# Editing a minibinder against a Peptoniphilus CYTH domain-containing protein

The binder covers a surface made of two β-strands, one near each end of the target chain, and an adjacent helix. The strands offer backbone hydrogen bonds, with largely hydrophobic side chains on one face and charged ones on the other. The target is a CYTH domain-containing protein from Peptoniphilus.

Target sequence: MEREIELKILNLDLKELENKLIELGAQYLGEEHQENIRINSTGHKIYKKVGYLRIRVSQKDGKKINYLTFKENLSDINVRDNIEHTITFDDVEELKNIFKLLGYDKFYYGKNIGENISIKILKLI

The 86-residue minibinder pairs two strands of its own with these and lays two helices over the hydrophobic face.

Starting binder: MIRQVIRLFEDDQDDDTLIRNLSFVIDVLREKIRQNGGIGSGHLLRLLEIFEEARELARRQRRRRRRRGRPEDEDERWLRVKITEN

Modelled complex:
């Protein structure tokens, strides 16, 4: 069995942390740019405790992939007590038009930039 | 072959969640070191040290932000670390 742990680290001195991991043998996997569009409605609000609806445009390794996600929150306490429903799709503007026609016409935009790094450890038998 | 992936990230990750996720990784690394009986654990011990330092930095950041607040419009910068077991 192969096991992976993926951790996202925010708002620290990430350069120094990254350097230490690379010195230990971690592999730099590349930069990733994300544009996020959170989608909601006035008449049929998706409350934060219920979840969120999001378009994400991810650019990595010269490739652009659009994701549509609904994240369903099952608990405020356990980070693993949620379900993500994700598909890829081709046309951001047309998907926004579809949501507008359904009454989901409140769009909230955000951007972020991150880096991906991988490190291997010995498997316990 | 079954592959298990544990994802410790969210769009709205706050300081408490970051510290909790770092603690999870630290616990995993400590268990790995214990199971290996300490033999050949130099790489794991250094990795553990790095994550313990990151957690201390995250705790320090949480204290600072509780006093001064977080800038609302700051673009998010992140590092995604994938830890794989061979």
């Amino acid at each position: 069995m192969e096991r992976e742990i993926e951790l996202k680290i925010l708002n620290l001195d990430l350069k120094e942390l990254e350097n230490k991991l690379i010195e230990l043998g971690a592999q730099y996997l590349g930069e990733e740019h994300q544009e996020n569009i959170r989608i909601n409605s006035t008449g049929h609000k998706i409350y934060k405790k219920v979840g969120y609806l999001r378009i994400r445009v991810s650019q990595k390794d010269g490739k652009k992939i659009n994701y549509l996600t609904f994240k369903e929150n099952l608990s405020d306490i356990n980070v693993r007590d949620n379900i993500e429903h994700t598909i890829t799709f081709d046309d951001v503007e047309e998907l926004k038009n579809i949501f507008k026609l359904l009454g989901y016409d409140k769009f909230y935009y955000g951007k972020n930039i991150g880096e991906n790094i991988s490190i291997k450890i010995l498997k316990l038998i | 072959m079954i592959r298990q992936v544990i994802r410790l990230f969210e769009d709205d990750q706050d300081d408490d969640t970051l510290i909790r996720n770092l603690s999870f990784v630290i616990d995993v690394l400590r268990e790995k070191i214990r199971q290996n009986g300490g033999i050949g654990s130099g790489h794991l011990l250094r990795l553990l040290e790095i994550f313990e330092e990151a957690r201390e930095l995250a705790r320090r950041q949480r204290r600072r932000r509780r006093r001064r607040g977080r800038p609302e419009d700051e673009d998010e910068r992140w590092l995604r670390v994938k830890i794989t077991e061979n």

All structures and outcomes here are computed predictions, not measurements. Edits always refer to binder residues, and each mutant is built on and compared with the baseline, the best design so far.

## I6K + V28F + W78M

I6 pairs with the backbone of target E4 and E6, V28 touches target I5, and W78 nestles among target K8, L10, E32, Q34 and N112 to N116. The mutant complex is likely looser than the starting one, which remains the baseline.

K6 keeps its pairing and F28 adds target I121, but M78 gives up much of the ring's packing, a plausible cause.

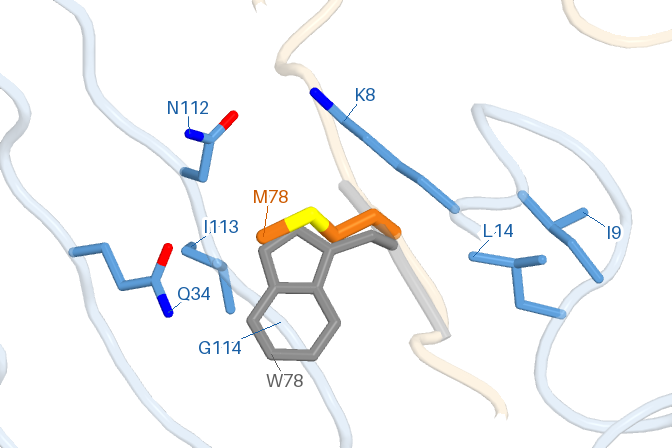
W78M near target K8, Q34 and N112, with the old side chain gray, the new one orange and target residues blue. These views use one predicted model apiece and draw its polar contacts as dashes; the text follows the consensus of the predictions, so the two can differ.

## V5T + E85L

In the binder's strands, V5 rests on target E4 and E85 pairs with target R3. Introduced together, these edits improve predicted binding, and both carry forward.

T5 adds a hydrogen bond to target E4, while L85 keeps its pairing and reaches target I121. Each seems suited to its face of the sheet, one polar and one hydrophobic.

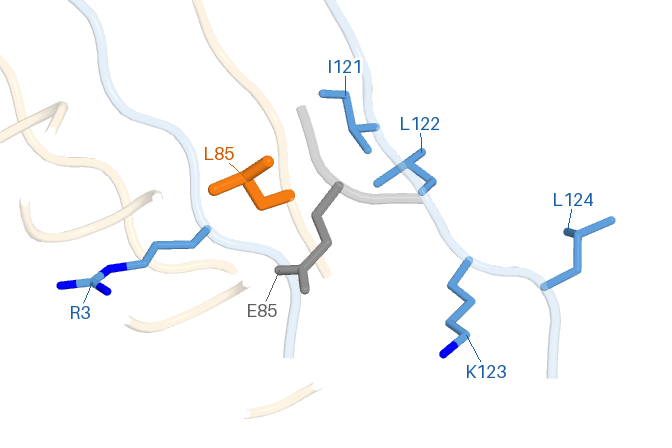
E85L beside target R3, I121 and K123.

## W78Q + N86M

W78 holds its broad site around target K8 and Q34, and the terminal N86 touches target L122 and K123. Predicted affinity is severely compromised, so the baseline stays.

Q78 keeps its hydrogen bonds but packs only against target K8 and G114, while M86 loses a hydrogen bond to target K123. Polar bonds at 78 apparently cannot replace a ring's surface, though M86 may share the blame.

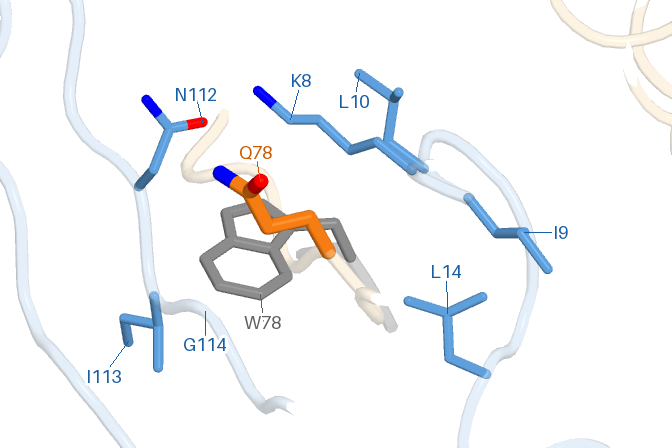
W78Q among target K8, L10, N112 and G114.

## D75A + R77K + I83L

In the binder's loop, D75 has no stable partner and R77 forms a salt bridge with target E115. Strand residue I83 touches target I119. This set is predicted to underperform the baseline and is dropped.

A75 and K77 only graze the target, and L83 keeps the same contacts. The cost may lie in a looser loop or in leucine's weaker preference for strands.

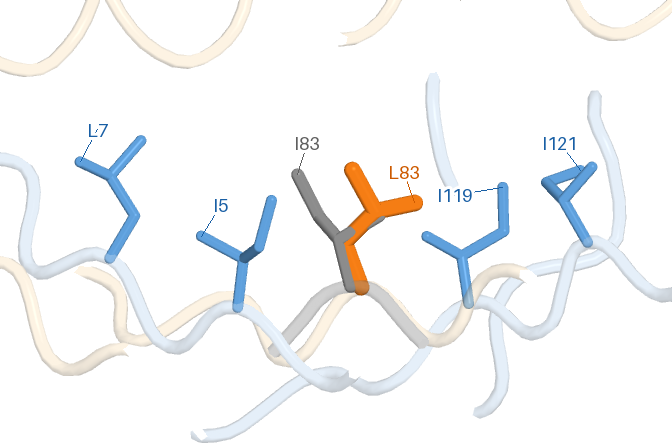
I83L among target I5, L7, I119 and I121.

## N21F + L44I + L79Y

N21 hydrogen-bonds to target R80, L44 touches target I121, and L79 fits among target L14, L17, E18 and I117. Under these edits, predicted affinity drops sharply, and the baseline stands.

The mutant cannot be placed reliably, so its contacts are unknown. Tyrosine may be too bulky for the leucine's niche.

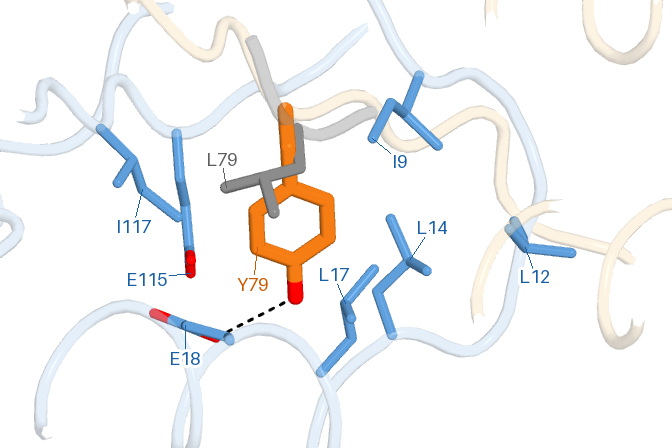
L79Y with target L14, L17, E18 and I117.

## M1D + I6L + A58Q

M1 touches target E2, I6 pairs with the target's first strand, and helix residue A58 meets target L12. The resulting complex is likely looser than the baseline's, and the edits are discarded.

D1 loses contact, perhaps repelled by target E2. L6 keeps its pairing, and Q58 trades hydrophobic packing for a hydrogen bond to the backbone of target L10.

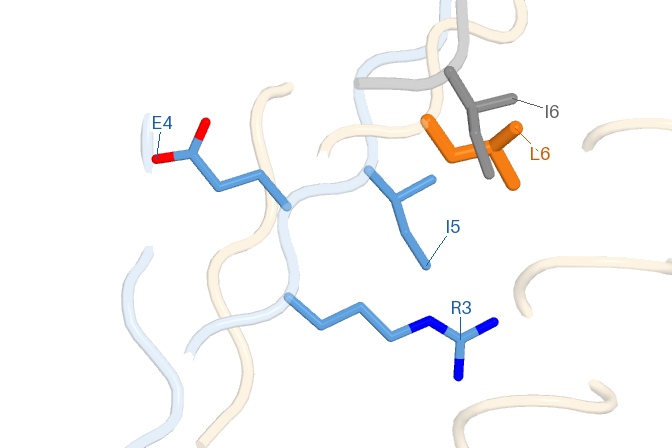
I6L alongside target R3, E4 and I5.

## D12E + R77W + I83V

D12 and R77 form salt bridges with target R38 and E115 respectively, while I83 rests on target I119. In this binder, the edits greatly impair predicted binding and are not kept.

No dependable arrangement emerges, so contacts cannot explain the loss.

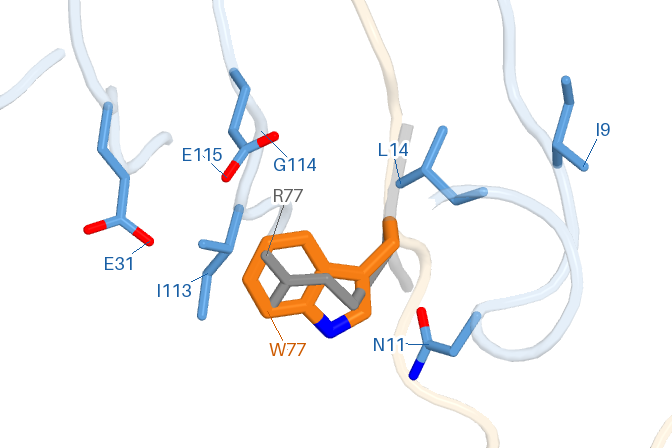
R77W near target N11, I113 and E115.

## F51E + L79D

F51 reaches from the binder's second helix to target L7, and L79 sits against target L14, L17 and I117. Expected affinity is badly compromised, leaving the baseline unchanged.

The modelled placement is again uncertain. Both edits put charges into hydrophobic surroundings, where shedding their water is probably costly.

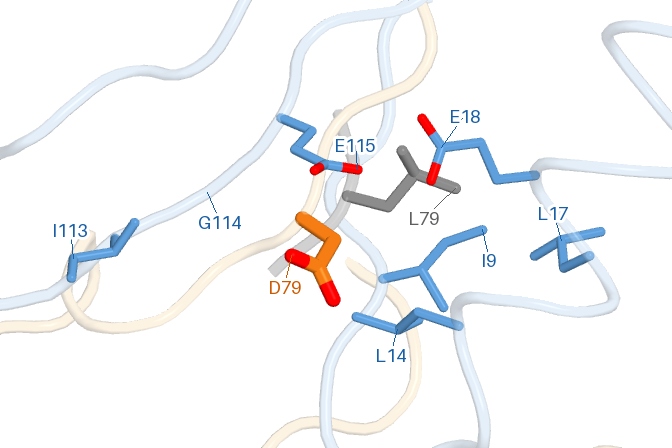
L79D, laid onto the baseline's pose, near target I9, L14, L17 and E18.

## E74M + R77D + W78F

Loop residue E74 has no lasting contact, R77 bridges to target E115, and W78 fills the site by target K8 and Q34. The set is predicted to outperform the baseline and replaces it.

M74 packs against target R38, Y52 and R54, and D77 hydrogen-bonds to the backbone of target I113. F78 retains much of the aromatic packing. Better loop anchoring may explain the gain, though no edit is isolated.

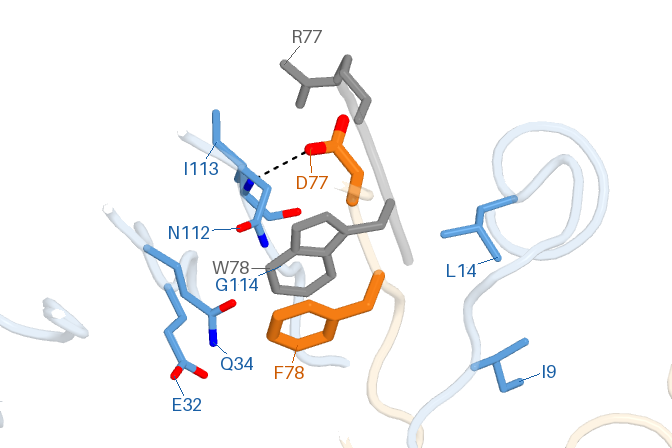
W78F and R77D with target E32, Q34, I113 and G114.

## Q4E + K32E + N86Q

Q4 hydrogen-bonds to target R3, helix residue K32 has no steady partner, and N86 pairs with target I121. With these edits, predicted affinity goes up, and all three join the baseline.

Binder E4 and E32 both form salt bridges with target R3, and the latter also with target K123. Q86 extends the backbone pairing to target K123. Complementing this basic patch probably helps.

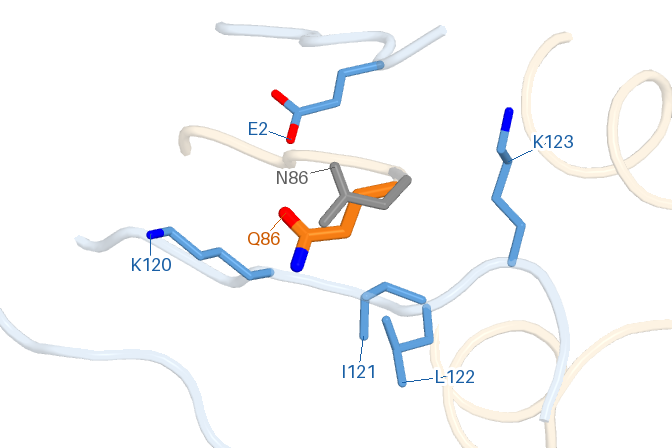
N86Q beside target E2, I121 and K123.

## H43Q + K82R

Helix residue H43 touches target L24 and I121, and strand residue K82 bridges to target E4. The complex is likely about as tight as the baseline's, so neither edit is adopted.

Q43 adds a hydrogen bond to target L122, and R82 adds polar bonds to target E6 and S118. Competition with water may cancel their benefit.

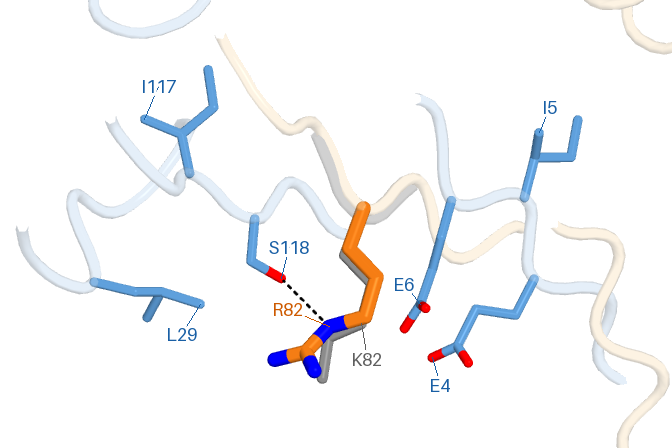
K82R near target E4, E6 and S118.

## E4Q + F51L + F78E

Binder E4 bridges to target R3, F51 touches target L7, and F78 occupies the site by target K8 and Q34. Once introduced, the edits impair modelled binding and are set aside.

Q4 reduces its bridge to a hydrogen bond, and L51 loses contact. E78 gains salt bridges with target K8 and R56, which seemingly fail to offset these losses and its own reduced packing.

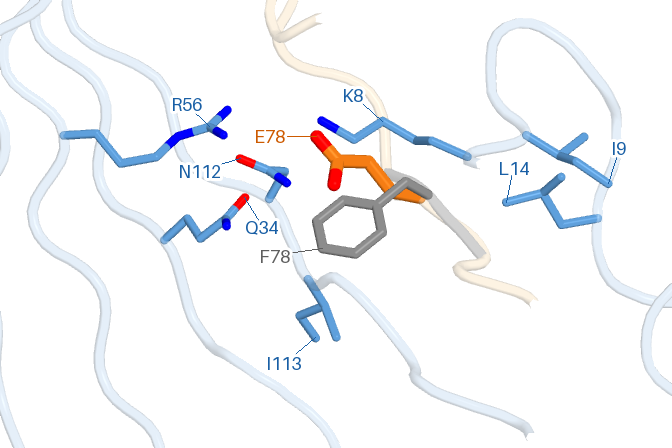
F78E with target K8, Q34 and R56.

## R65Y + D75I

R65, in the second helix, hydrogen-bonds to target N11, and D75 now does so to target N36. Predicted affinity is compromised, and the baseline holds.

Y65 finds no stable partner, while I75 packs against target K111 and I113. The lost hydrogen bonds may be worth more than that packing.

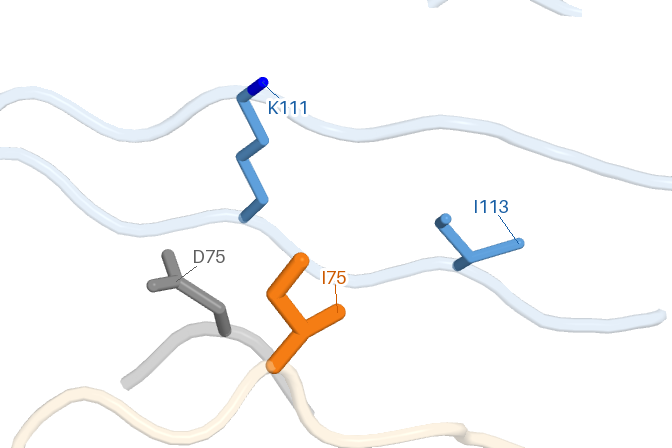
D75I near target K111 and I113, with the old binder laid onto the new pose.

## L8K + E32K + L85I

L8 pairs with target E6 and K8 and touches target L7. Binder E32 bridges to target R3 and K123, and L85 rests on target I121 and K123. This set is predicted to fall far below the baseline and is dropped.

Binder K8 loses its strand contacts, K32 loses both bridges, and I85 touches target I5 and I121. Disrupted pairing and a charge reversal at the basic patch are the likely causes.

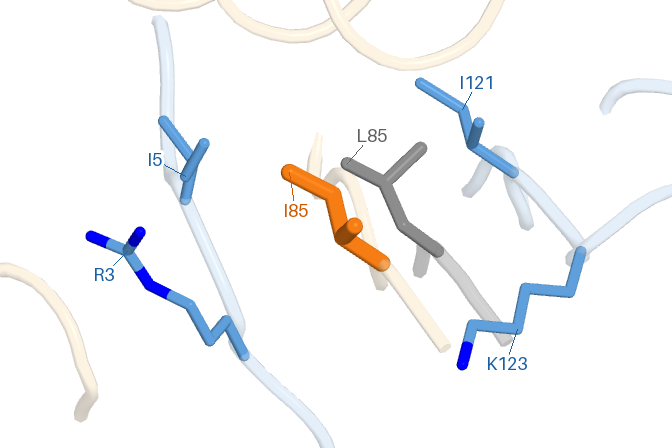
L85I among target R3, I5, I121 and K123.

## F9H + H43Y + L44Q

F9 touches target E6 and L7, while H43 and L44 both cover target I121. Under these edits, expected affinity goes down, and none is kept.

H9 loses target L7, Y43 exchanges target I121 for a hydrogen bond to target K120, and Q44 makes only glancing contact. Thinner cover of the hydrophobic face may be responsible.

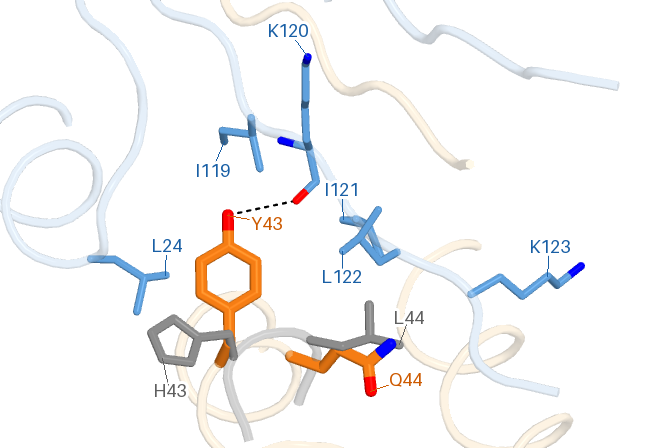
H43Y and L44Q near target L24, K120 and I121.

## R3Y + V81F

Binder R3 bridges to target E2 and E4, and V81 sits against target L21 and I117. The complex bearing these strand edits is likely looser, so the baseline remains.

Y3 only packs against target E2. F81 touches more residues, including target L7 and I119, but the lost salt bridges, or crowding by the ring, may outweigh that.

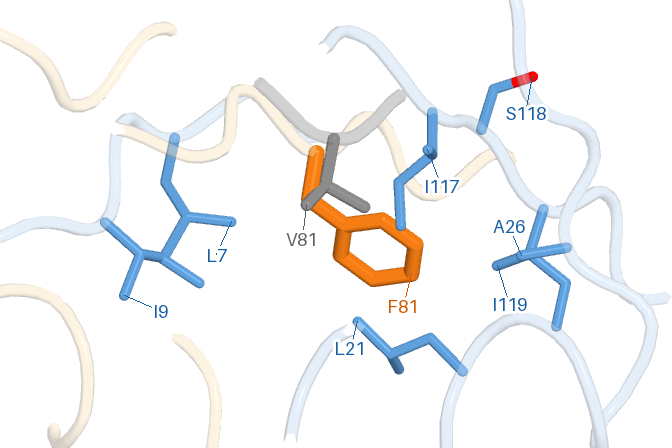
V81F among target L7, L21, I117 and I119.

## D77F + F78Y

D77 hydrogen-bonds to the backbone of target I113, and F78 lies against target K8, L10, E32 and Q34. Together, the edits impair predicted binding and are discarded.

F77 keeps packing but loses the hydrogen bond, while Y78 gains one to target E32. The lost loop anchor may matter, though a penalty from tyrosine cannot be excluded.

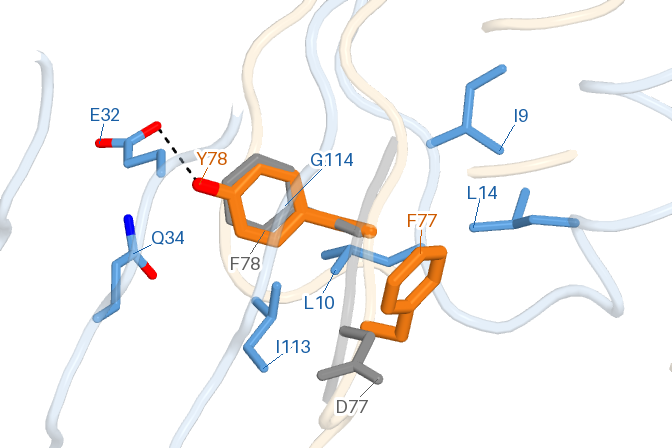
F78Y and D77F with target E32, Q34 and I113.

## H43F + D77R + Q86N

H43 touches target L24 and I121, D77 bonds to target I113, and Q86 pairs with target I121 and K123. Computed affinity is heavily compromised, and the baseline stands.

F43 adds target I119, R77 swaps the backbone anchor for a bridge to target E115, and N86 loses its pairing with target K123. The latter two undo parts of earlier gains, which plausibly explains the drop.

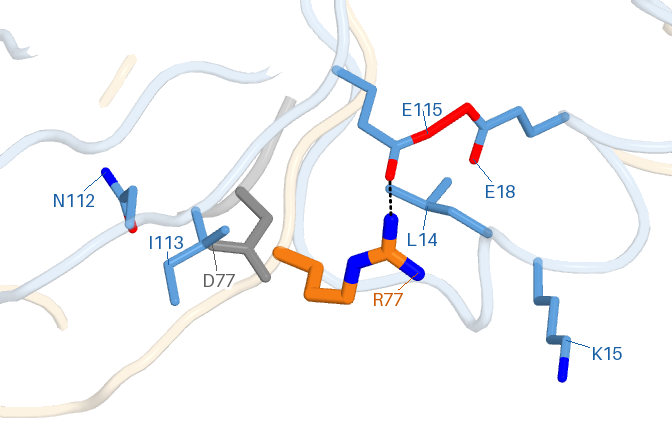
D77R near target N112, I113 and E115.

## E4K + R46Y + M74W

Binder E4 bridges to target R3, R46 rests on target L24, and M74 touches target R38 and Y52. The set is expected to underperform the baseline and is not adopted.

Y46 keeps its contact, but K4 loses the bridge and W74 has no steady partner. Charge mismatch and a released loop probably both contribute.

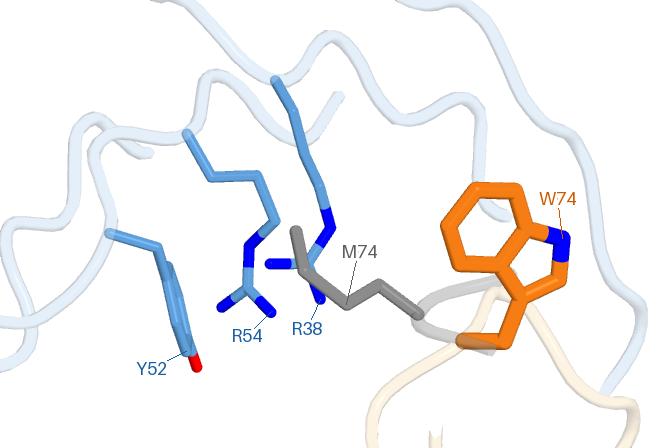
M74W with target R38, Y52 and R54.

## The resulting design

The best design carries Q4E + T5 (from V5T) on its first strand, K32E on its first helix, and E74M + R77D + W78F + E85L + N86Q in its last loop and strand. It is predicted to bind far better than the start, with a confidently modelled interface.

Final binder: MIRETIRLFEDDQDDDTLIRNLSFVIDVLREEIRQNGGIGSGHLLRLLEIFEEARELARRQRRRRRRRGRPEDMDEDFLRVKITLQ

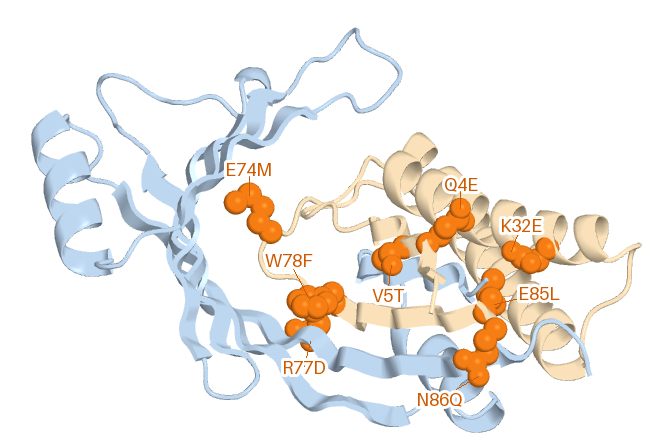
The final complex, with the target pale blue, the binder pale orange and side chains that differ from the start as orange spheres.

## What this target wants

The predictions favor two binder strands, positions 2 to 8 and 78 to 86, paired with the target's backbone. Because edits always come in groups, the preferences at single positions are inferences.

On the hydrophobic face, they favor nonpolar binder residues: L8, L79, V81, I83 and L85 in the strands, backed by L44 and F51 from a helix. Position 78 appears to need an aromatic ring, with phenylalanine or tryptophan in every baseline.

Among polar contacts, they favor acids at binder 4 and 32 for the patch at target R3 and K123, and bases at binder 3 and 82 for the target's first-strand glutamates. Binder T5, D75, D77 and Q86 supply hydrogen bonds, and the flexible M74 rests on target R38 and Y52.

They disfavor charged or polar residues at the hydrophobic positions, bulky rings at binder 74, 77, 79 or 81, and lysines facing the basic patch. Extra contacts alone do not assure better predicted binding, especially when existing packing or backbone bonds are lost in exchange.